Q: The target is a CBS domain-containing protein from Streptosporangiales, possibly a single domain of it.

Target sequence: MRIANVYRPLVFGCSVSATLPEVARRMTEKNIGALAVLEADRVAGVITERDLVTALATSDDPAGLSAGMCASSDIKTATLDEDTREVARRMLDHGIRHIPVDQDGRLIGMVSMRDLLALETLAP

Starting minibinder sequence: SSPLAKALVPFMTDEDFEEMAEQLAKHGYSGFVINEDGNIRFEKDGKSYKYTKEEFFRLWYDVIFN

Predicted complex (target, then binder):
């Protein structure tokens, strides 16, 4: 199956200036583990629960950090034409539960491991 | 400025906007992001837009039903 058939074209986001507690609250409120990070209405990156954990582990004052300071610059992405099983393997190999979908350098959506597992369960 | 949008949008859920985005994605729209202020950012034909939920509903209605 292809990523184009399963990805979610709408993602939740936060400002580059959002503080980590604000990011955590939004993740909790929406029951999600990743947010798009926006700067001047452009997608600047993605911040994940793992990024929050890293900040807690490495900063003396993580509550004073922003999403822009903590978002990963080395973001693993998927494309619409990729096979869902290949993407799931790559997510497992990198310990990623959410993967942005990229088209021509632009974020166009998101896929979660739960989404991919649900399709494998329903596929004959 | 649709009275229908003003009446309905306060009662719409995240899932409603996700479904609207899925439908719009079939018509060349992409990159939908809802920020904490509730506005929806997206792209069409290489241009970026930032709409309120009300404006997004009106766009969706016009694209799907017109």
């Amino acid at each position: 199956m292809r990523i184009a058939n399963v990805y979610r074209p709408l993602v939740f986001g936060c400002s580059v200036s959002a503080t980590l507690p604000e990011v955590a609250r939004r993740m909790t409120e929406k029951n999600i583990g990743a947010l798009a990070v926006l700067e001047a209405d452009r997608v600047a990156g993605v911040i994940t629960e793992r990024d929050l954990v890293t900040a807690l582990a490495t900063s003396d004052d993580p509550a004073g950090l922003s999403a822009g300071m903590c978002a990963s610059s080395d973001i693993k992405t998927a494309t619409l034409d990729e096979d869902t099983r290949e993407v799931a393997r790559r997510m497992l190999d990198h310990g990623i539960r959410h993967i942005p979908v990229d088209q021509d350098g632009r974020l166009i959506g998101m896929v979660s491991m739960r989404d991919l597992l649900a399709l494998e369960t329903l596929a004959p | 400025s649709s009275p229908l949008a003003k009446a309905l949008v306060p009662f719409m859920t995240d899932e409603d906007f996700e479904e609207m985005a899925e439908q719009l994605a079939k018509h060349g729209y992409s990159g939908f992001v809802i920020n904490e202020d509730g506005n929806i950012r997206f792209e069409k034909d290489g241009k970026s837009y930032k709409y309120t939920k009300e404006e997004f509903f009106r766009l969706w209605y016009d694209v799907i039903f017109n």

A: All structures and binding outcomes discussed here are computed predictions, not measurements.

Q: The first step is the binder mutation N35D. What does the asparagine touch, and how does the change fare?

A: N35, on the binder's first strand, lies against target C14 and L38 and hydrogen-bonds to the C14 and S15 backbones, while its own backbone bonds to target R26. The variant ranks better and becomes the reference, the design that later mutations build on. D35 keeps only the R26 bond, and binder R41 shifts toward target L38 and A40. These contacts do not readily explain the gain.

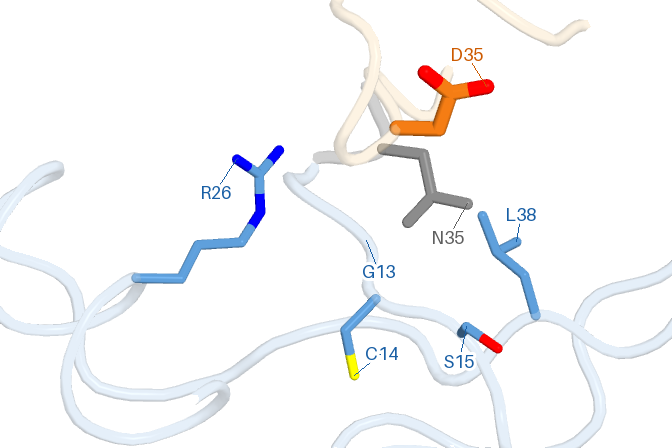
N35D beside target C14, S15, R26 and L38, with the old side chain gray, the new one orange and target residues blue. Each close-up shows one of several predicted models, with close polar atoms joined by dashes; the text follows the consensus of the predictions, so the two can differ.

Q: What about R41L?

A: Binder R41, on the second strand, touches target L38 and bonds to the backbone of target A40. The mutant is a far better predicted binder and is carried forward. L41 rests against target L38 and D41, and binder K50 regains a salt bridge to D41 lost in the previous step. A compact hydrophobic side chain probably suits the surface of L38.

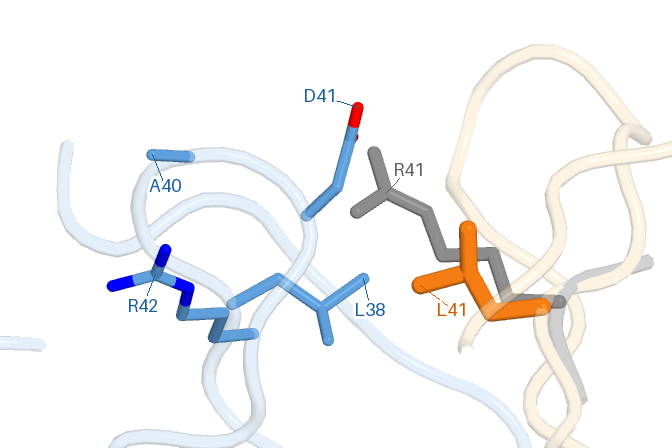
R41L with target L38, A40, D41 and R42.

Q: How do I34R and E43N fare together?

A: I34, on the first strand, contacts target L10 and F12, and its backbone bonds to target V11, G13 and R26. E43, on the second strand, forms a salt bridge with target R106. The pair ranks worse and is dropped. R34 keeps the same partners, but N43 hardly reaches R106. Either the lost salt bridge or a charge beside hydrophobic residues could be responsible.

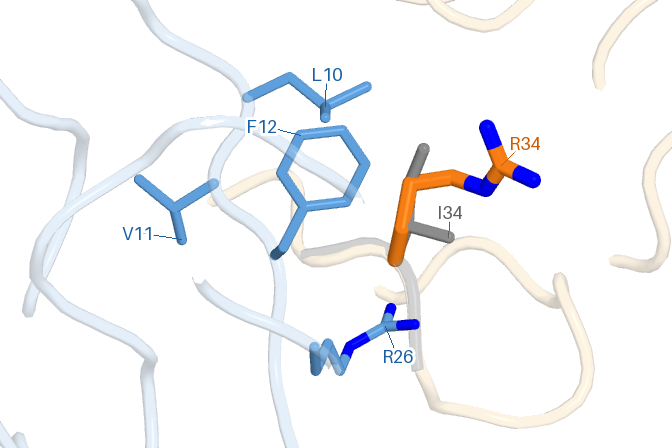
I34R with target L10, V11, F12 and R26.

Q: What does E18T do?

A: E18, on the second helix, leans on target L10. The ranking is essentially unchanged, so the reference stays. The shorter threonine only grazes L10, suggesting that this contact contributes little.

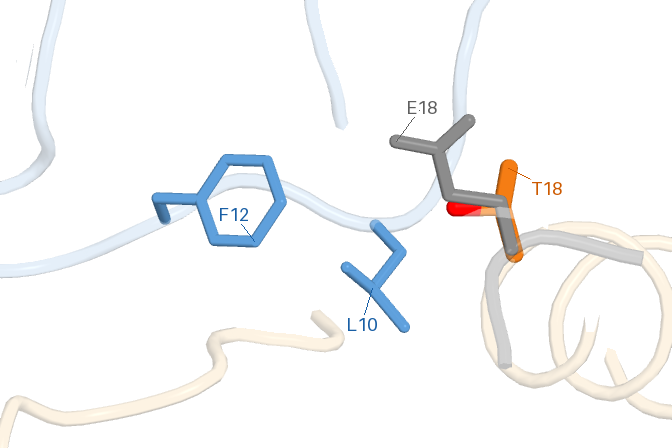
E18T with target L10 and F12.

Q: And L41Y?

A: L41 sits against target L38 and D41. Tyrosine is predicted to destabilize the complex, so leucine remains. Y41 touches both residues too, but binder D14 and E36 lose their packing against target K30 and S15, respectively. The larger ring may shift how the binder sits.

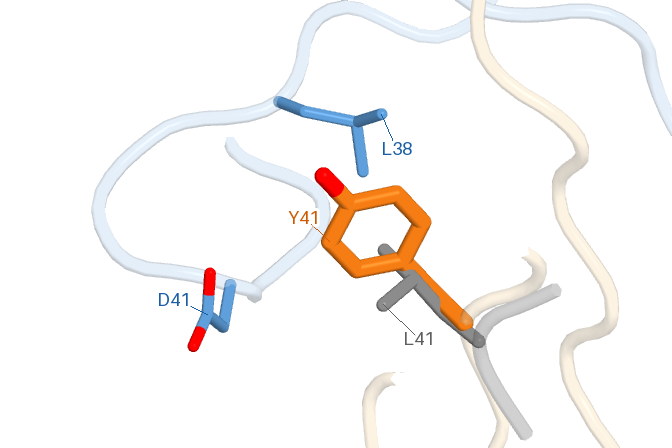
L41Y with target L38 and D41.

Q: What happens with I34W?

A: The isoleucine side chain lies across target L10 and F12. This variant is a poorer predicted binder and is set aside. W34 retains those contacts and the strand pairing, but its backbone bond to target R26 disappears, as does the contact of binder E36 with R26. Tryptophan may be too bulky here.

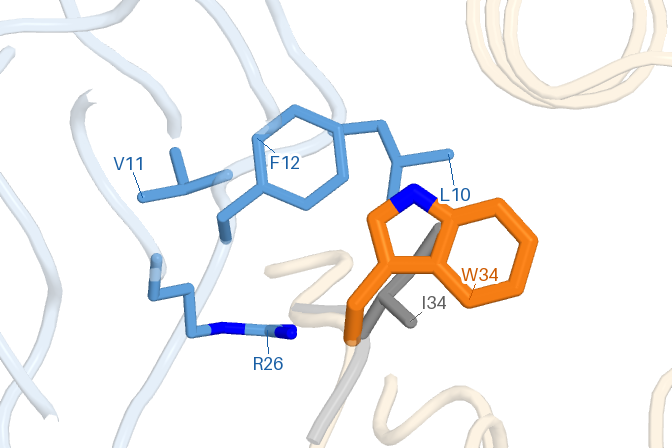
I34W with target L10, V11, F12 and R26.

Q: E22R reverses a charge. How does it compare?

A: Binder E22, on the second helix, touches target P9. The mutation is predicted to stabilize the complex and joins the reference. R22 still touches P9, while binder A21 loses contact with target L10 and binder F32 loses its backbone bond to P9. Nothing in these changes clearly accounts for the improvement.

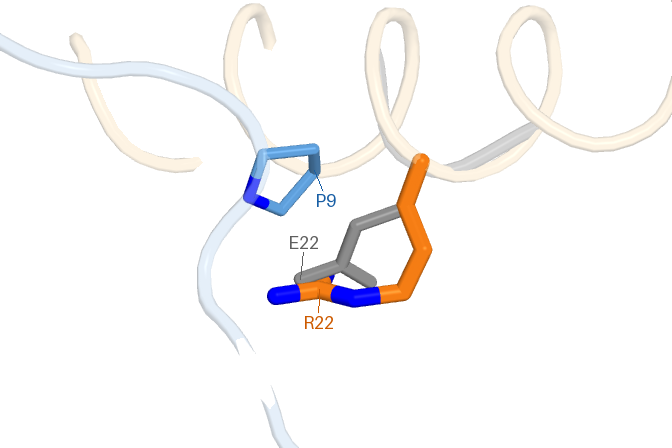
E22R with target P9.

Q: What comes of combining A25V and I34M?

A: A25, on the second helix, just brushes target Y7, and I34 rests on target L10 and F12. The combination ranks better, and both mutations are kept. V25 only skims target Y7 and P9, while M34 preserves the isoleucine's contacts. Flexible methionine may fit the hydrophobic patch more comfortably, but neither mutation can be credited alone.

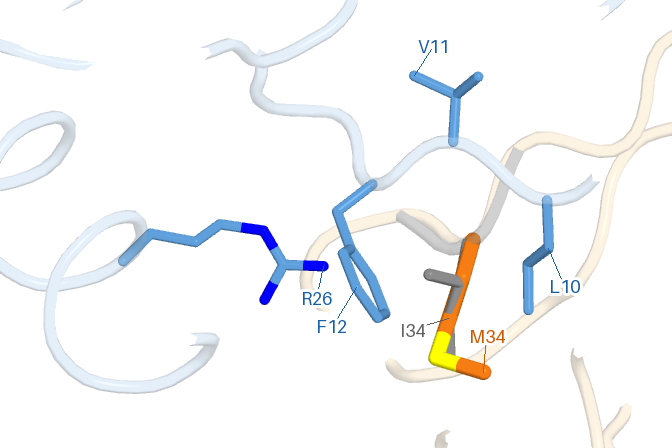
I34M with target L10, V11, F12 and R26.

Q: How about D14E, E36L and L41F?

A: D14, on the second helix, touches target F12 and forms a salt bridge with target K30. Loop residue E36 contacts target C14, S15 and R26 and bonds to the S15 backbone, while L41 meets target L38 and D41. The result is a poorer predicted binder, so none is retained. E14 keeps its salt bridge and F41 its neighbors, but L36 touches only R26, and binder K50 loses its salt bridge. The missing polar interactions or the ring at binder position 41 could explain it.

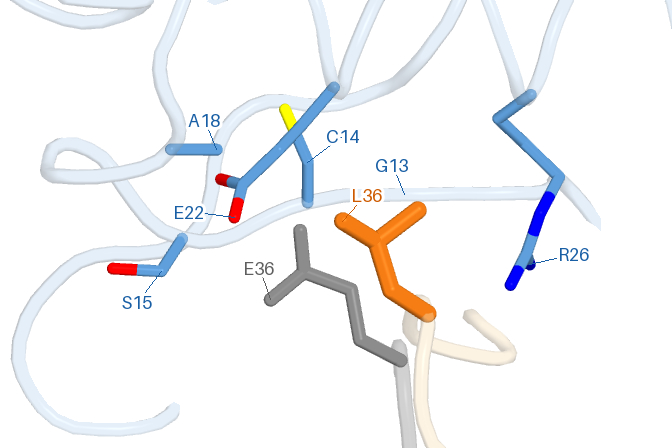
E36L with nearby target residues, including C14, S15 and R26.

Q: D35N restores the starting residue. What follows?

A: D35 bonds through its backbone to target R26 and lies near the like charge of target D41. The variant ranks about the same, and the reference keeps D35. Asparagine retains the bond and removes the charge, so any repulsion seems to matter little.

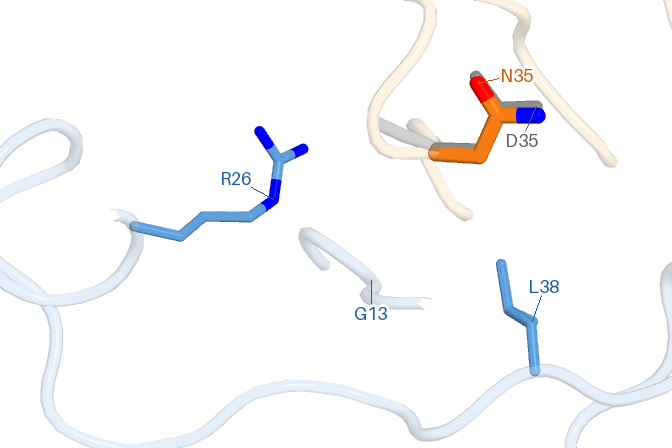
D35N with target G13, R26 and L38.

Q: How does E18T fare in the current reference?

A: E18 now contacts target R8 and L10, with a salt bridge to R8. Predicted stability is again about level, and E18 stays. T18 touches both residues without the salt bridge, but binder E15 forms one with R8, which may compensate.

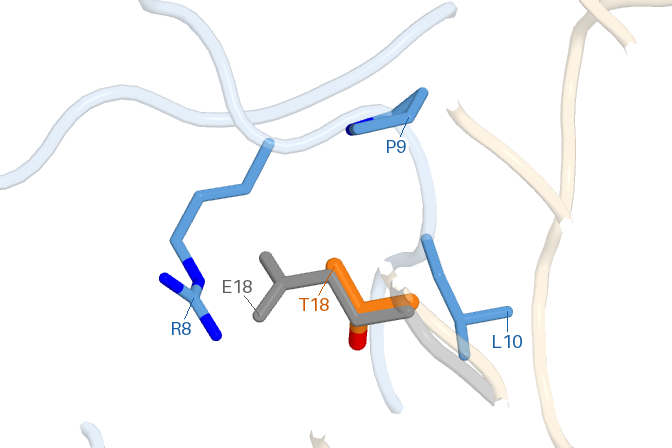
E18T with target R8, P9 and L10.

Q: What about G31I, M34W and E43Y together?

A: G31, in a loop, lightly touches target R106, L107 and I108. M34 covers target L10 and F12, and E43 pairs with the charge of R106. This set is predicted to destabilize the complex greatly and is discarded. I31 meets target V43 and L107, W34 keeps the methionine's partners, and Y43 trades R106 for target R42 and the V43 backbone. Binder D14 also loses target F12 and K30. Added bulk and lost salt bridges are plausible causes that this step cannot separate.

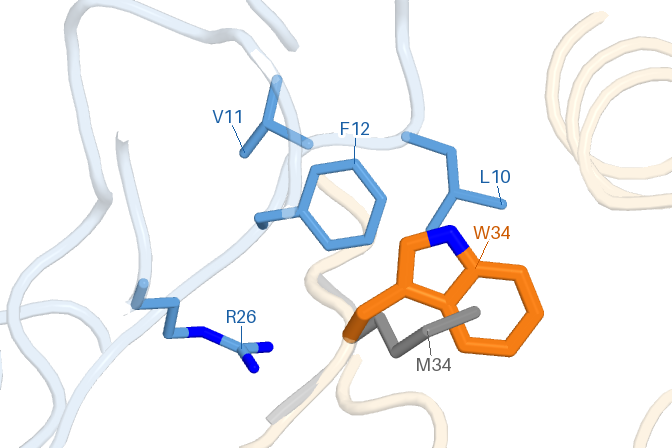
M34W with target L10, V11, F12 and R26.

Q: And M34Y with L41R?

A: M34 lies on target L10 and F12, and L41 on target L38 and D41. The double mutant ranks worse, leaving the reference unchanged. Y34 holds the same contacts, while R41 keeps L38 but exchanges D41 for a bond to the target A40 backbone. Undoing the favorable R41L mutation probably costs something, though the aromatic ring may contribute.

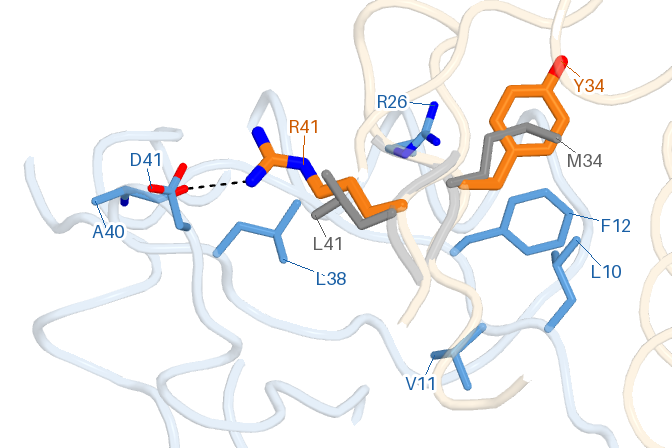
M34Y and L41R with target L10, V11, F12, R26, L38, A40 and D41.

Q: What does A21W do?

A: A21, on the second helix, makes only glancing contact with target P9 and L10. Tryptophan gives a far poorer predicted binder, so alanine stays. W21 presses against both residues, but binder D14, F32 and V33 lose packing against target K30, P9 and A36, respectively. The large ring probably acts as a wedge between helix and target.

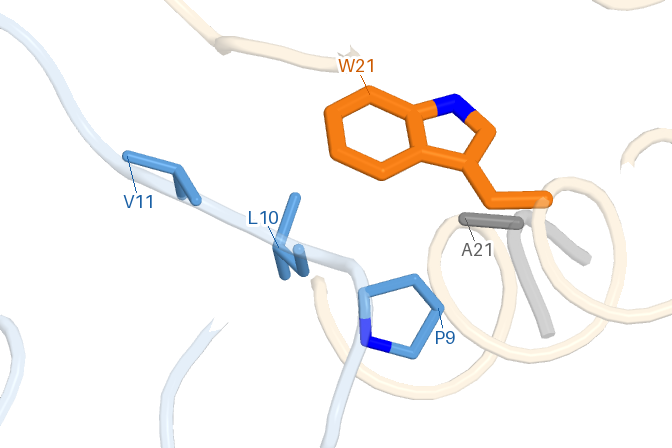
A21W with target P9, L10 and V11.

Q: How do V33I, D35N and R58D compare with the reference?

A: V33, on the first strand, contacts target V11, A36 and L38. D35 bonds through its backbone to target R26 and sits near target D41, while R58, on the third helix, has no consistent target contact. Together the mutations are predicted to stabilize the complex, and all are kept. I33 has the valine's partners, N35 keeps the bond without the like charge, and D58 still lacks a lasting contact. Isoleucine may fill the hydrophobic site more fully. D35N alone makes little difference, but the effects of V33I and R58D cannot be separated.

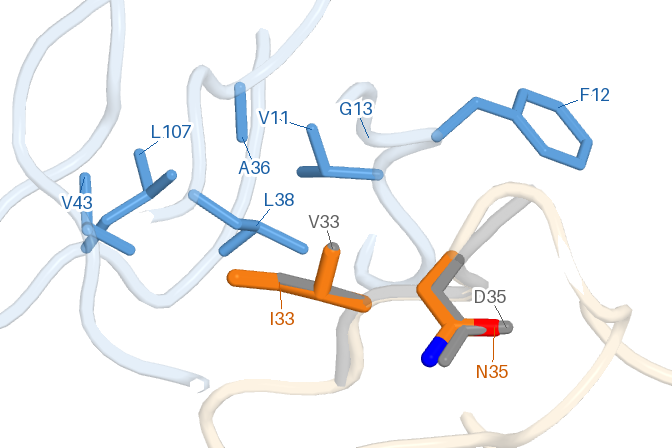
V33I and D35N with surrounding target residues, including V11, G13, A36 and L38.

Q: What happens with D14A and A21L?

A: D14 touches target F12 and makes a salt bridge with target K30, while A21 scarcely reaches target P9 and L10. The pair ranks far worse and is not adopted. A14 has no stable contact, and L21 now lies against P9 and L10. Binder E18 and M34 both lose L10, and E18 loses its salt bridge to target R8. Crowding would echo A21W, although removing the aspartate may also matter.

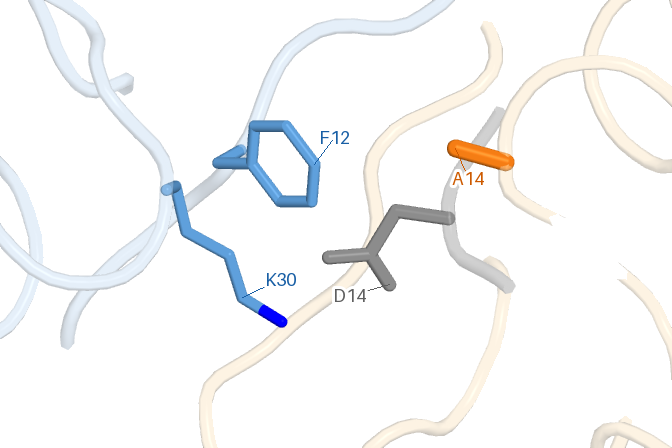
D14A with target F12 and K30.

Q: Which design ranks best overall?

A: It carries E22R, A25V, V33I, I34M, R41L and R58D, with N35 restored. It is a far better predicted binder than the starting design, and its interface is modelled with confidence.

Its sequence is: SSPLAKALVPFMTDEDFEEMARQLVKHGYSGFIMNEDGNILFEKDGKSYKYTKEEFFDLWYDVIFN

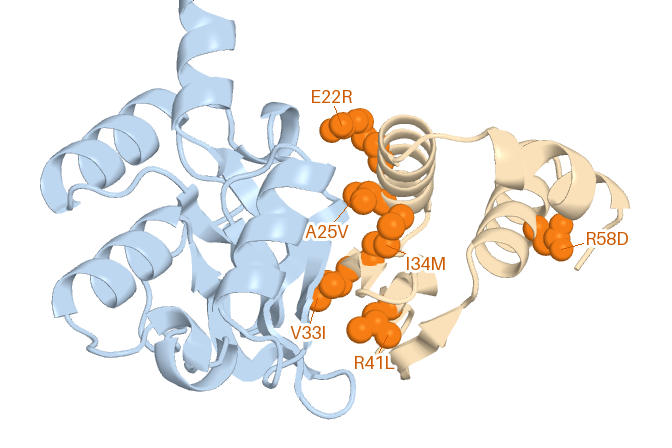
The whole final complex, with the target pale blue, the binder pale orange and side chains that differ from the start as orange spheres.

Q: What does this target want from a binder?

A: The predictions favor a binder strand, positions 32 to 34, that pairs with the backbone of target V11 and G13 and carries hydrophobic side chains. F32 covers target P9 and L10, I33 meets target V11, A36 and L38, and M34 lies on target L10 and F12. Leucine at binder position 41, against target L38, gives the clearest gain from a single mutation.

Polar contacts surround this core in the best design. Binder D14, E18, E43 and K50 form salt bridges with target K30, R8, R106 and D41, respectively, although E18 appears replaceable. Binder E36 bonds to the backbone of target S15, and R22, favored over glutamate, bonds to that of target Y7.

The predictions favor keeping binder position 21 small and avoiding aromatic rings or arginine at positions 34 and 41. They also lean toward preserving binder D14, E36 and E43, though that evidence, like the evidence against arginine at 34, comes only from combined mutations.